# Mutating a helical minibinder against a DUF4286 protein

The target is a DUF4286 domain-containing protein from Bergeyella zoohelcum. Its binding site is a surface of β-strands and their adjoining loops.

Target sequence: MAILSVSFHATPEKIEDWKVYLQGSVMPWAKNFCGEKRVLLSEIETEVVAEGKNYNLLLFFDNATLRNHFFDEKIALLIKDITATFGNEVMVFPSKLNQI

The binder is a 94-residue protein with three helices.

Starting binder sequence: DDDEEDEEEEIELIIILIEFIAELMSFFFSFFRRKNGKISDDDRREVIREFERILRRFVRKNRNNGILSDKLEKLLEELMKALLKKVFKKLKRQ

Computed backbone of the complex, before any changes:
């Protein structure tokens, strides 16, 4: 089991547009590639008062080879599309998570 | 594979990592907006100092709860450094 974690931060001005894009574009795309049971989207509550909202997308893969291939080919394209649509109003931070 | 205890521990570690990254990103964006997108060298040092302060707080919190290992602390530090590199790379392109 290999995990890809993608964290997002959307500014207050773009939260509503981001939620539409997240549900309408990112989630169908992720489920189509990984399978519906292999995708988990969460809104992250923090104890610190924060401007904007944080979200996390977890993607589960059978092995690290499949995860790394997806990271190298698909995550870069996702980031490019998000940057073209939202500029600096949404930040994307992907992380490869290994069992420790 | 069917070891429920290992899966629960891994999920707890993932949640800690996600919360940590969310707090770092929240701080940075609040800071970036307050500076109107213009980050001086002194401001960059302040971001590094605050990221390290957040890291130490997470380490204390989770160590007190008995969850944190040396491996997890090193992973938190590596994630912090990776995020710092990413945010400062964005600033250089402005």
């Amino acid at each position: 089991m290999a995990i890809l974690s993608v964290s997002f931060h959307a500014t207050p001005e773009k939260i509503e547009d981001w939620k539409v894009y997240l549900q309408g574009s990112v989630m169908p795309w992720a489920k189509n590639f990984c399978g519906e049971k292999r995708v988990l989207l969460s809104e992250i509550e923090t104890e610190v008062v924060a401007e904007g909202k944080n979200y996390n997308l977890l993607l589960f893969f059978d092995n690290a080879t499949l995860r790394n291939h997806f990271f190298d080919e698909k995550i870069a394209l996702l980031i490019k599309d998000i940057t073209a649509t939202f500029g600096n109003e949404v930040m994307v931070f992907p992380s490869k998570l290994n069992q420790i | 594979d069917d070891d429920e205890e290992d899966e629960e521990e891994e999920i707890e570690l993932i949640i800690i990592l996600i919360e940590f990254i969310a707090e770092l990103m929240s701080f940075f964006f609040s800071f970036f907006r307050r500076k109107n997108g213009k980050i001086s060298d002194d401001d960059r040092r302040e971001v590094i100092r605050e990221f390290e302060r957040i890291l130490r707080r997470f380490v204390r919190k989770n160590r007190n709860n008995g969850i944190l290992s040396d491996k997890l602390e090193k992973l938190l530090e590596e994630l912090m450094k990776a995020l710092l590199k990413k945010v400062f790379k964005k600033l250089k392109r402005q």

Nothing here is measured: the structures are computed, and each effect comes from comparing how predicted interfaces fare. Every variant is made from, and judged against, the best design so far, called the parent. Mutations are always in the binder.

## L83N

Leu83, in helix 3, rests against the target's Phe93. Replacing it with asparagine is predicted to be very harmful. No reliable binding pose emerges, probably because a small polar amide is a poor substitute for leucine beside an aromatic ring.

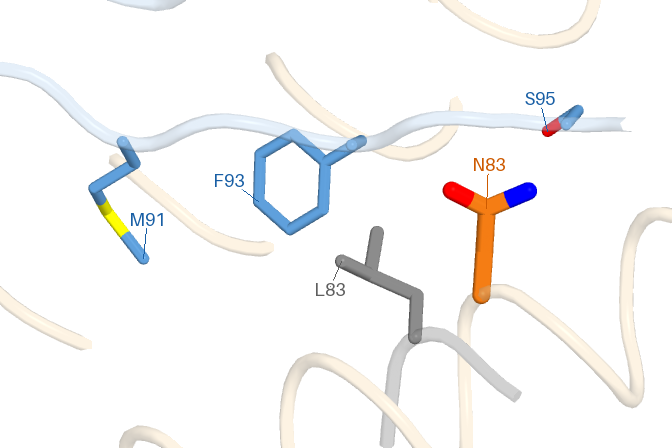
L83N near target Met91, Phe93 and Ser95, with the old side chain in gray, the new one in orange and target residues in blue. Dashes in these pictures mark polar contacts in a single prediction; the text follows the consensus of the predictions, so the two can differ.

## R33H

In helix 1, Arg33 forms salt bridges with the target's Glu13 and Glu51. Histidine here is predicted to be severely damaging, and the model cannot place the binder with confidence. Shorter and mostly uncharged, histidine is unlikely to pair with both carboxylates.

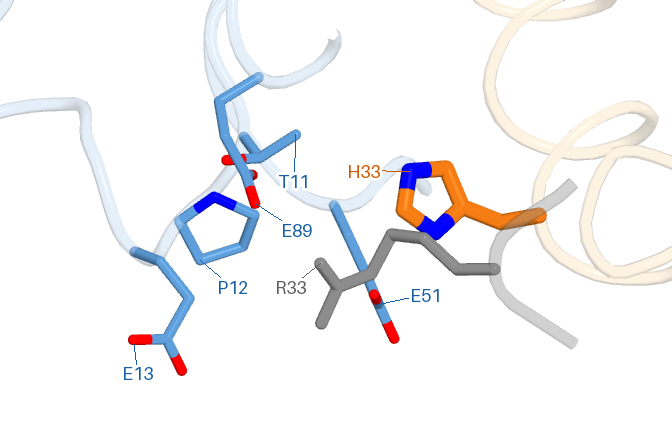
R33H near target Thr11, Glu13 and Glu51.

## L17I and A22I

Both positions lie in helix 1, where Leu17 grazes target Leu97 and Ala22 fits against target Ile44 and Asn54. Together, the mutations are predicted to be very harmful, leaving no dependable pose. Isoleucine may be too bulky for the space that alanine fills, although the two effects cannot be separated.

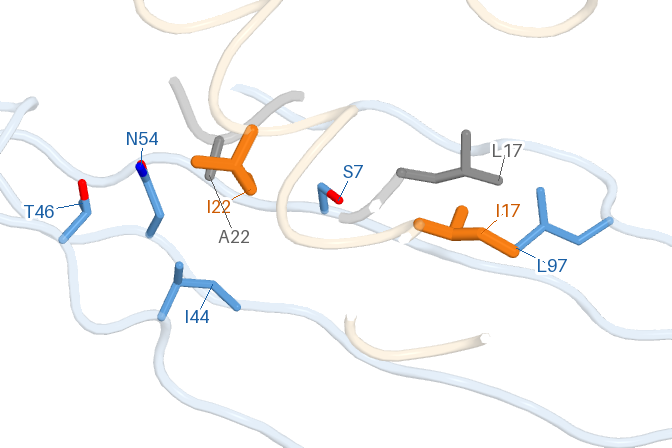
L17I and A22I near target Ile44, Asn54 and Leu97.

## E23K and L72K

Glu23 of helix 1 touches target Val48, while Leu72 of helix 3 has no lasting contact with the target. This pair is predicted to be highly damaging, and the docking becomes uncertain. Either the charge reversal at the interface or a disturbance of the binder's own packing at position 72 could be responsible.

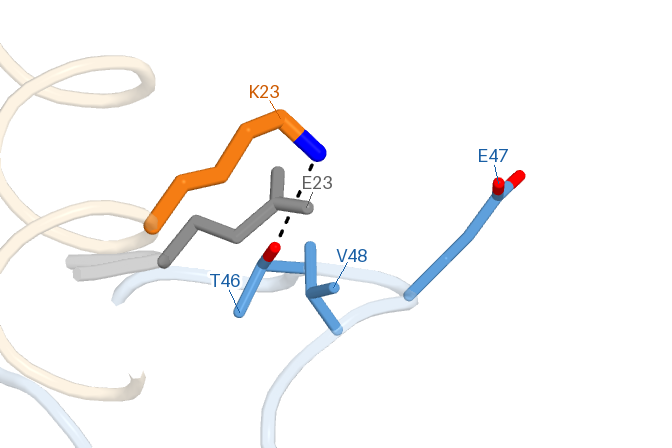
E23K near target Thr46, Glu47 and Val48.

## E12K and K86H

Glu12, in helix 1, makes no consistent target contact. Lys86, in helix 3, hydrogen-bonds to the backbone of target Val92 and lies against target Phe93. The combination is predicted to be helpful, and it becomes the parent.

His86 keeps both interactions, and Lys12 stays out of contact. Elsewhere, binder Leu75 reaches target Ile100, while binder Met25 loses target His9. A histidine ring may suit Phe93 better than a flexible lysine does, but neither mutation can be credited alone.

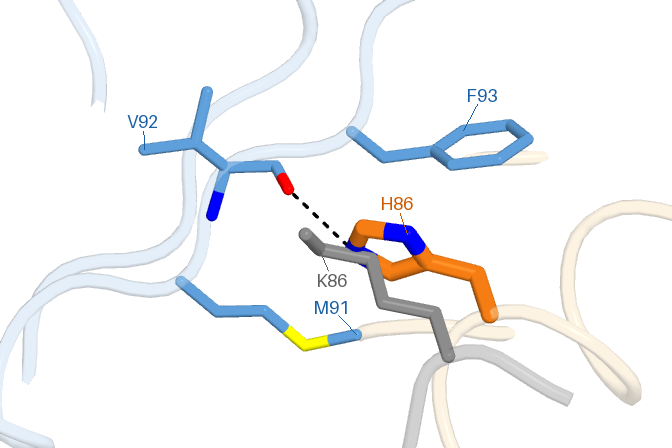
K86H near target Met91, Val92 and Phe93.

## R33Y

Arg33 still bridges the target's Glu13 and Glu51 in this parent. Tyrosine in its place is predicted to be harmful.

Tyr33 hydrogen-bonds to target His9 and leans on His9 and Glu51, but the salt bridges are gone and the binder shifts. Binder Ile14 trades target Ile3 and Leu58 for Phe60, binder Ile18 leaves target Ile44, and binder Met25 and Ser26 pick up target Asn54 and Thr46, respectively. The charge pairs apparently help hold all of helix 1 in register.

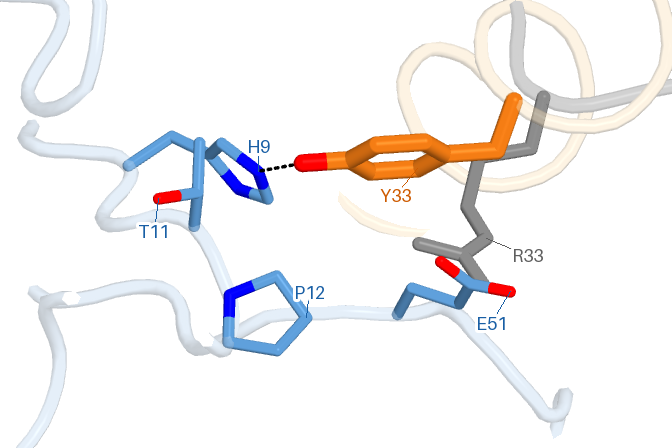
R33Y near target His9, Thr11, Pro12 and Glu51, with the parent superimposed on the variant.

## F28H

Phe28, in helix 1, only brushes target Met91. The change to histidine is predicted to be damaging. His28 does pack against Met91, but binder Val87 no longer does. Exchanging a nonpolar partner for a more polar one may serve the methionine poorly.

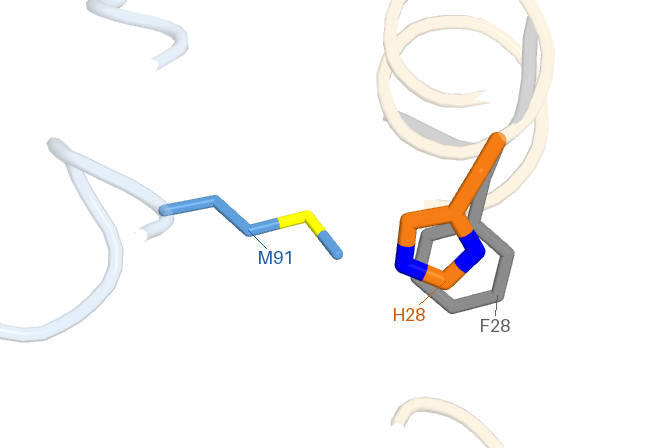
F28H beside target Met91.

## E23N and M25L

In this parent, Glu23 lies against target Thr46 and Glu47 and hydrogen-bonds to the backbone of Glu47 and Val48, despite Glu47's like charge. Met25, also in helix 1, spans target Ser7, Phe8, Met91 and Phe93. The double mutation is predicted to be very harmful, with no trustworthy pose. Both replacements are shorter and may fall short of these partners, though their shares of the loss are unknown.

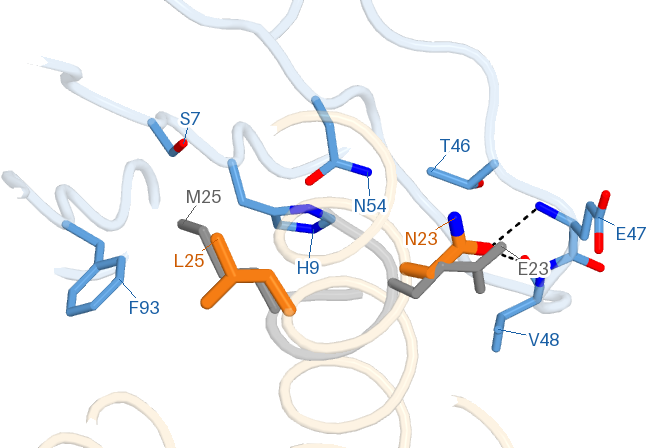
E23N and M25L near target Ser7, Thr46, Glu47, Val48 and Phe93.

## L83Q

Leu83, which contacts target Phe93, now becomes glutamine. This is predicted to be severely damaging, and the binder finds no settled position. Glutamine is longer than asparagine yet fares similarly, suggesting that polarity matters more here than reach.

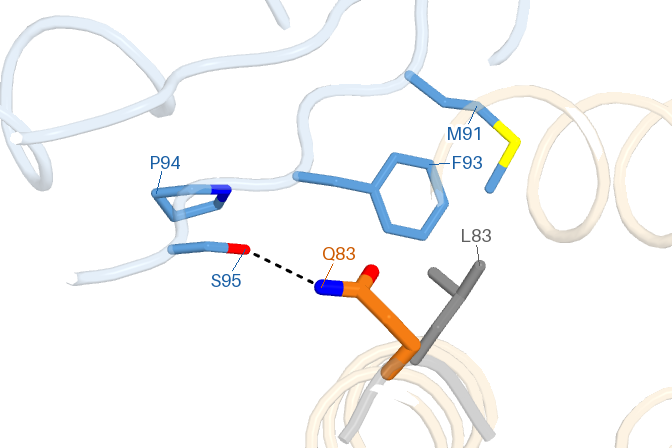
L83Q near target Met91, Phe93, Pro94 and Ser95.

## M25I and L83N

Met25 covers target Ser7, Phe8, Met91 and Phe93, and Leu83 shares that last ring. Mutating both is predicted to be highly harmful, and no credible complex forms. L83N had this effect alone in an earlier parent, so little can be learned about isoleucine at position 25.

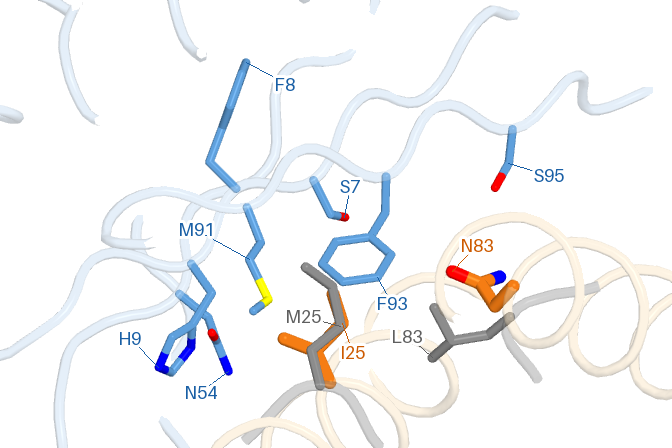
M25I and L83N near target Ser7, Phe8, Met91 and Phe93.

## R33G

This mutation removes the side chain that pairs Arg33 with target Glu13 and Glu51. It is predicted to be very damaging, leaving the pose undetermined. Like histidine and tyrosine, glycine lacks arginine's long, positively charged arm, and it may also loosen the helix.

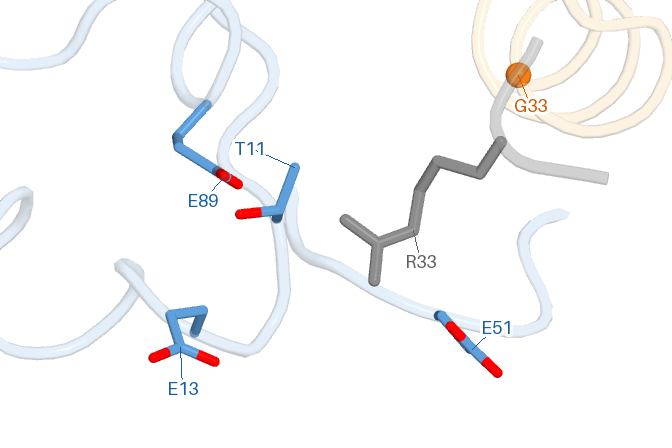
R33G near target Thr11, Glu13 and Glu51.

## I18L and K61Q

Ile18 of helix 1 sits on target Ile44, Asn56 and Leu58, and Lys61 of helix 2 forms a salt bridge with target Glu47. Conservative as they look, the two mutations together are predicted to be very harmful.

Leu18 keeps Asn56 and Leu58 but misses Ile44, and Gln61 has no regular target partner. Binder Glu23 also loses its contact with target Thr46 and its hydrogen bond to the Glu47 backbone. Altered shape and lost charge may both contribute.

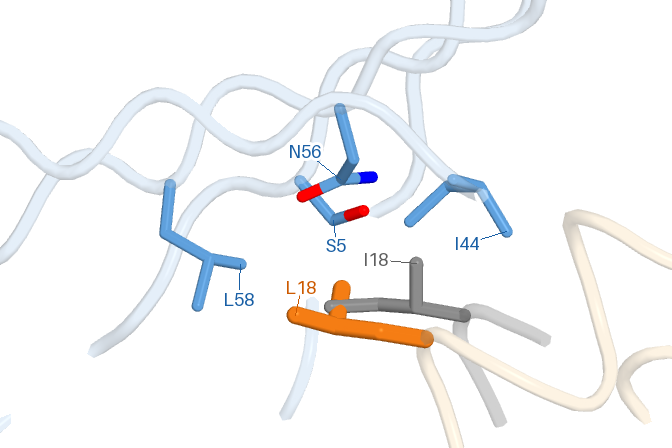
I18L near target Ile44, Asn56 and Leu58.

## A82E and K90F

In helix 3 of this parent, Ala82 scarcely reaches target Phe93, and Lys90 has no persistent target contact. The pair is predicted to be advantageous and is carried forward.

Glu82 packs against Phe93, and Phe90 against target Asn88. Binder Met25 regains target His9, while binder Glu10 loses target Gln99. Each new side chain appears to cover more target surface, but either could account for the gain.

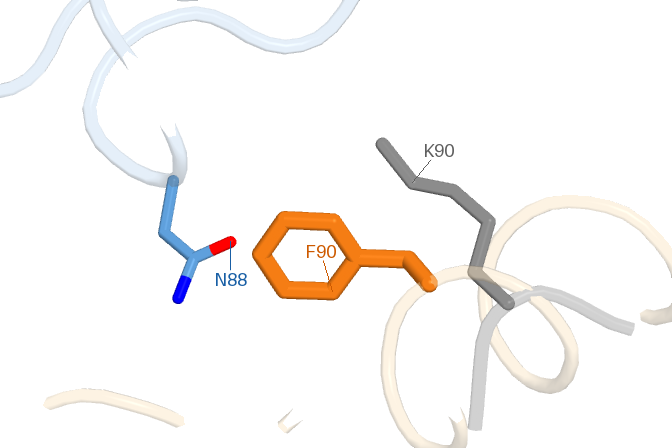
K90F beside target Asn88.

## F29M

Phe29, in helix 1, contacts target His9 and Met91. Methionine here is predicted to be helpful, so this variant becomes the parent.

Met29 keeps both partners. Binder Phe28 now packs against target Met91 and binder Arg33 against target Thr11, although binder His86 loses a contact with Met91. A slimmer, flexible side chain plausibly lets its neighbors settle closer.

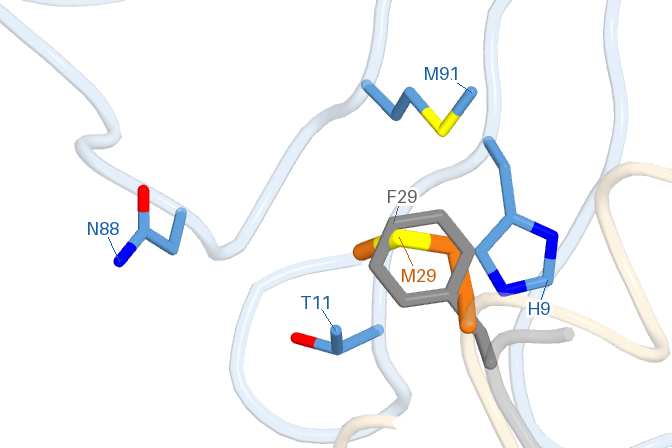
F29M near target His9, Thr11, Asn88 and Met91.

## L13V

Leu13 of helix 1 meets the target's C-terminal Ile100. Valine is predicted to be tolerated, with no clear gain, so the parent stands. Val13 still reaches Ile100, and binder Arg33 adds a contact with target Pro12. A smaller nonpolar group seems sufficient here.

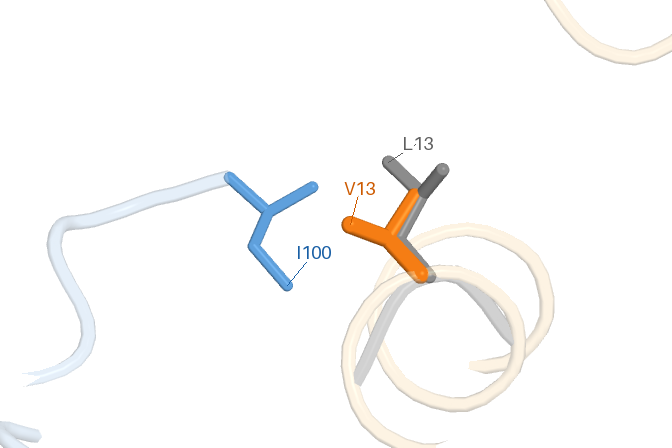
L13V beside target Ile100.

## E78Q

Glu78, in helix 3, does not regularly touch the target. Neutralizing it is predicted to be harmless but no improvement, and the parent is kept. Gln78 is likewise out of contact, which probably explains the result. Binder Glu10 gains a hydrogen bond to target Gln99 and binder His86 packs against target Val92, without evident benefit.

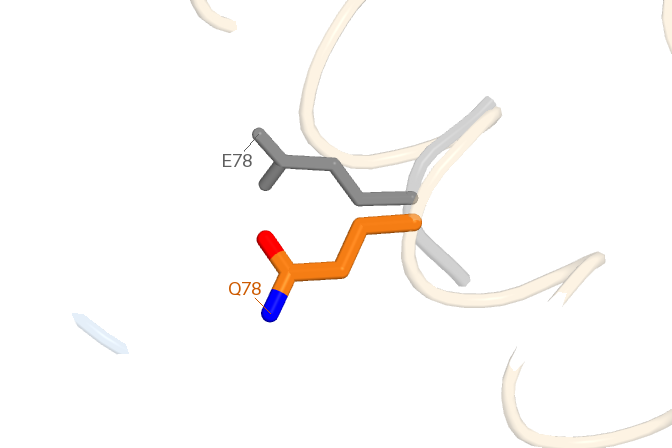
E78Q, with no target residue near enough to be drawn.

## Q94F

Gln94, in the binder's terminal loop, hydrogen-bonds to target Asn88. Phenylalanine is predicted to be tolerated, roughly matching the parent without replacing it. Phe94 lies on target Gly87 and Asn88, and binder Phe32 also reaches Asn88. The added packing may offset the lost hydrogen bond.

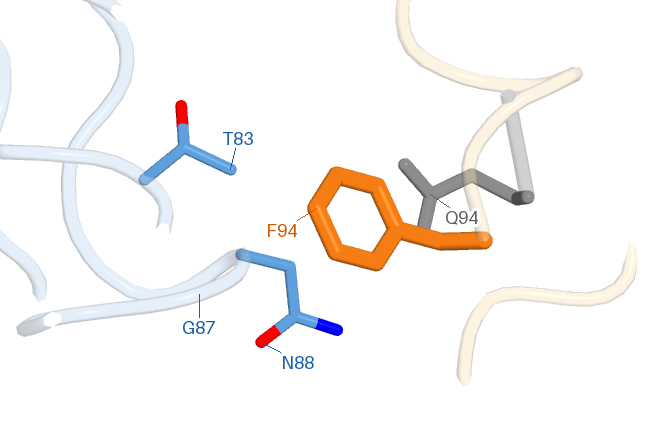
Q94F near target Thr83, Gly87 and Asn88.

## E10T

In the present parent, Glu10 of helix 1 rests against target Gln99. Threonine is predicted to be harmless, changing little, and is not adopted. Thr10 only skims Gln99, while binder Ile14 gains target Leu97 and binder Phe32 gains target Asn88. The Gln99 contact seems dispensable.

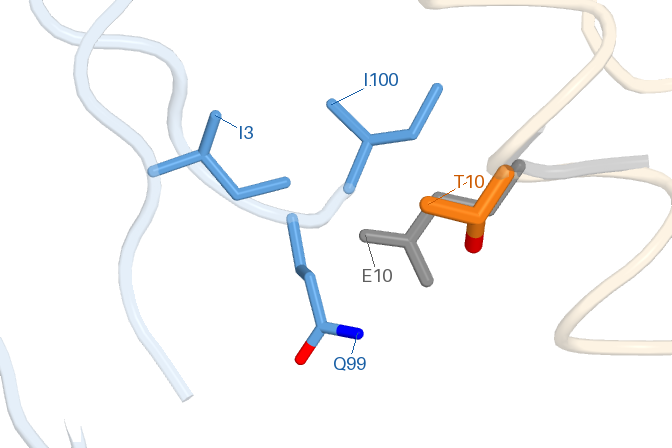
E10T near target Ile3, Gln99 and Ile100.

## I18H and S26L

Ile18 lies on target Ile44, Asn56 and Leu58, and Ser26, further along helix 1, lightly touches target His9, Thr46 and Asn54. These mutations together are predicted to be severely damaging, and no convincing pose remains. Histidine may be too polar for the largely aliphatic patch, or leucine too large for serine's space.

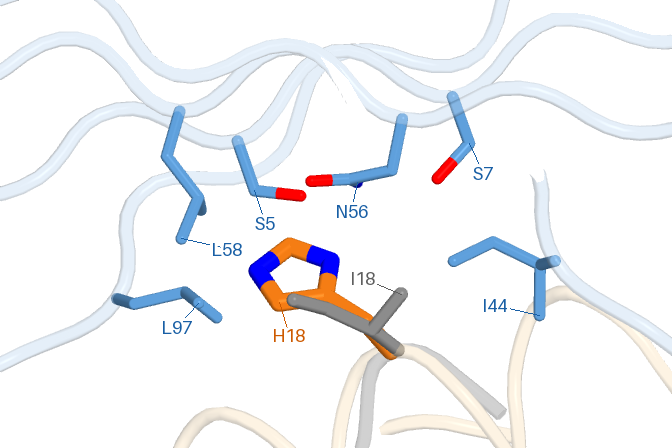
I18H near target Ile44, Asn56 and Leu58, with the variant superimposed on the parent's pose.

## The best design

The best design carries E12K, F29M, A82E, K86H and K90F. Its interface is modelled with confidence and is predicted to be far better than that of the starting binder.

Final binder sequence: DDDEEDEEEEIKLIIILIEFIAELMSFFMSFFRRKNGKISDDDRREVIREFERILRRFVRKNRNNGILSDKLEKLLEELMKELLKHVFKFLKRQ

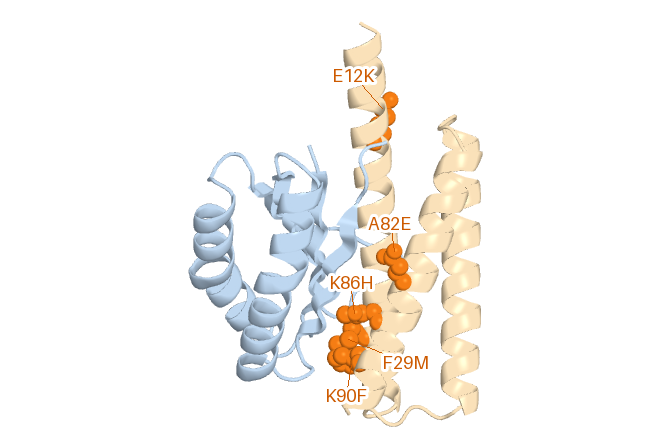
The whole final complex, with the target in pale blue, the binder in pale orange and side chains that differ from the start as orange spheres.

## What this target wants from a binder

The predictions favor a nonpolar helical face across the target's strands. Binder Ile14 and Ile18 cover the patch around target Leu58, with a small Ala22 beside target Ile44 and Asn54. Binder Ile21, Met25 and Leu83 gather around target Phe93, while Phe28, Met29 and Val87 meet target Met91. Single mutations support leucine over polar amides at position 83, phenylalanine over histidine at 28, and methionine over phenylalanine at 29.

The predictions also favor positive charge opposite the target's acidic loops. The clearest case is binder Arg33 with target Glu13 and Glu51, though binder Arg57 and Lys61 also pair with target Glu47. In helix 3, the favored design has Glu82 and His86 against target Phe93, His86 bonded to the target's Val92 backbone, and Phe90 against target Asn88, all introduced through paired mutations.

Binder positions 10, 13, 78 and 94 appear more forgiving. The changes to avoid are removing Arg33 and adding polarity at positions 28 or 83. Replacing Ile18, Ala22, Glu23, Met25 or Lys61 also looks risky, although that evidence comes only from double mutations.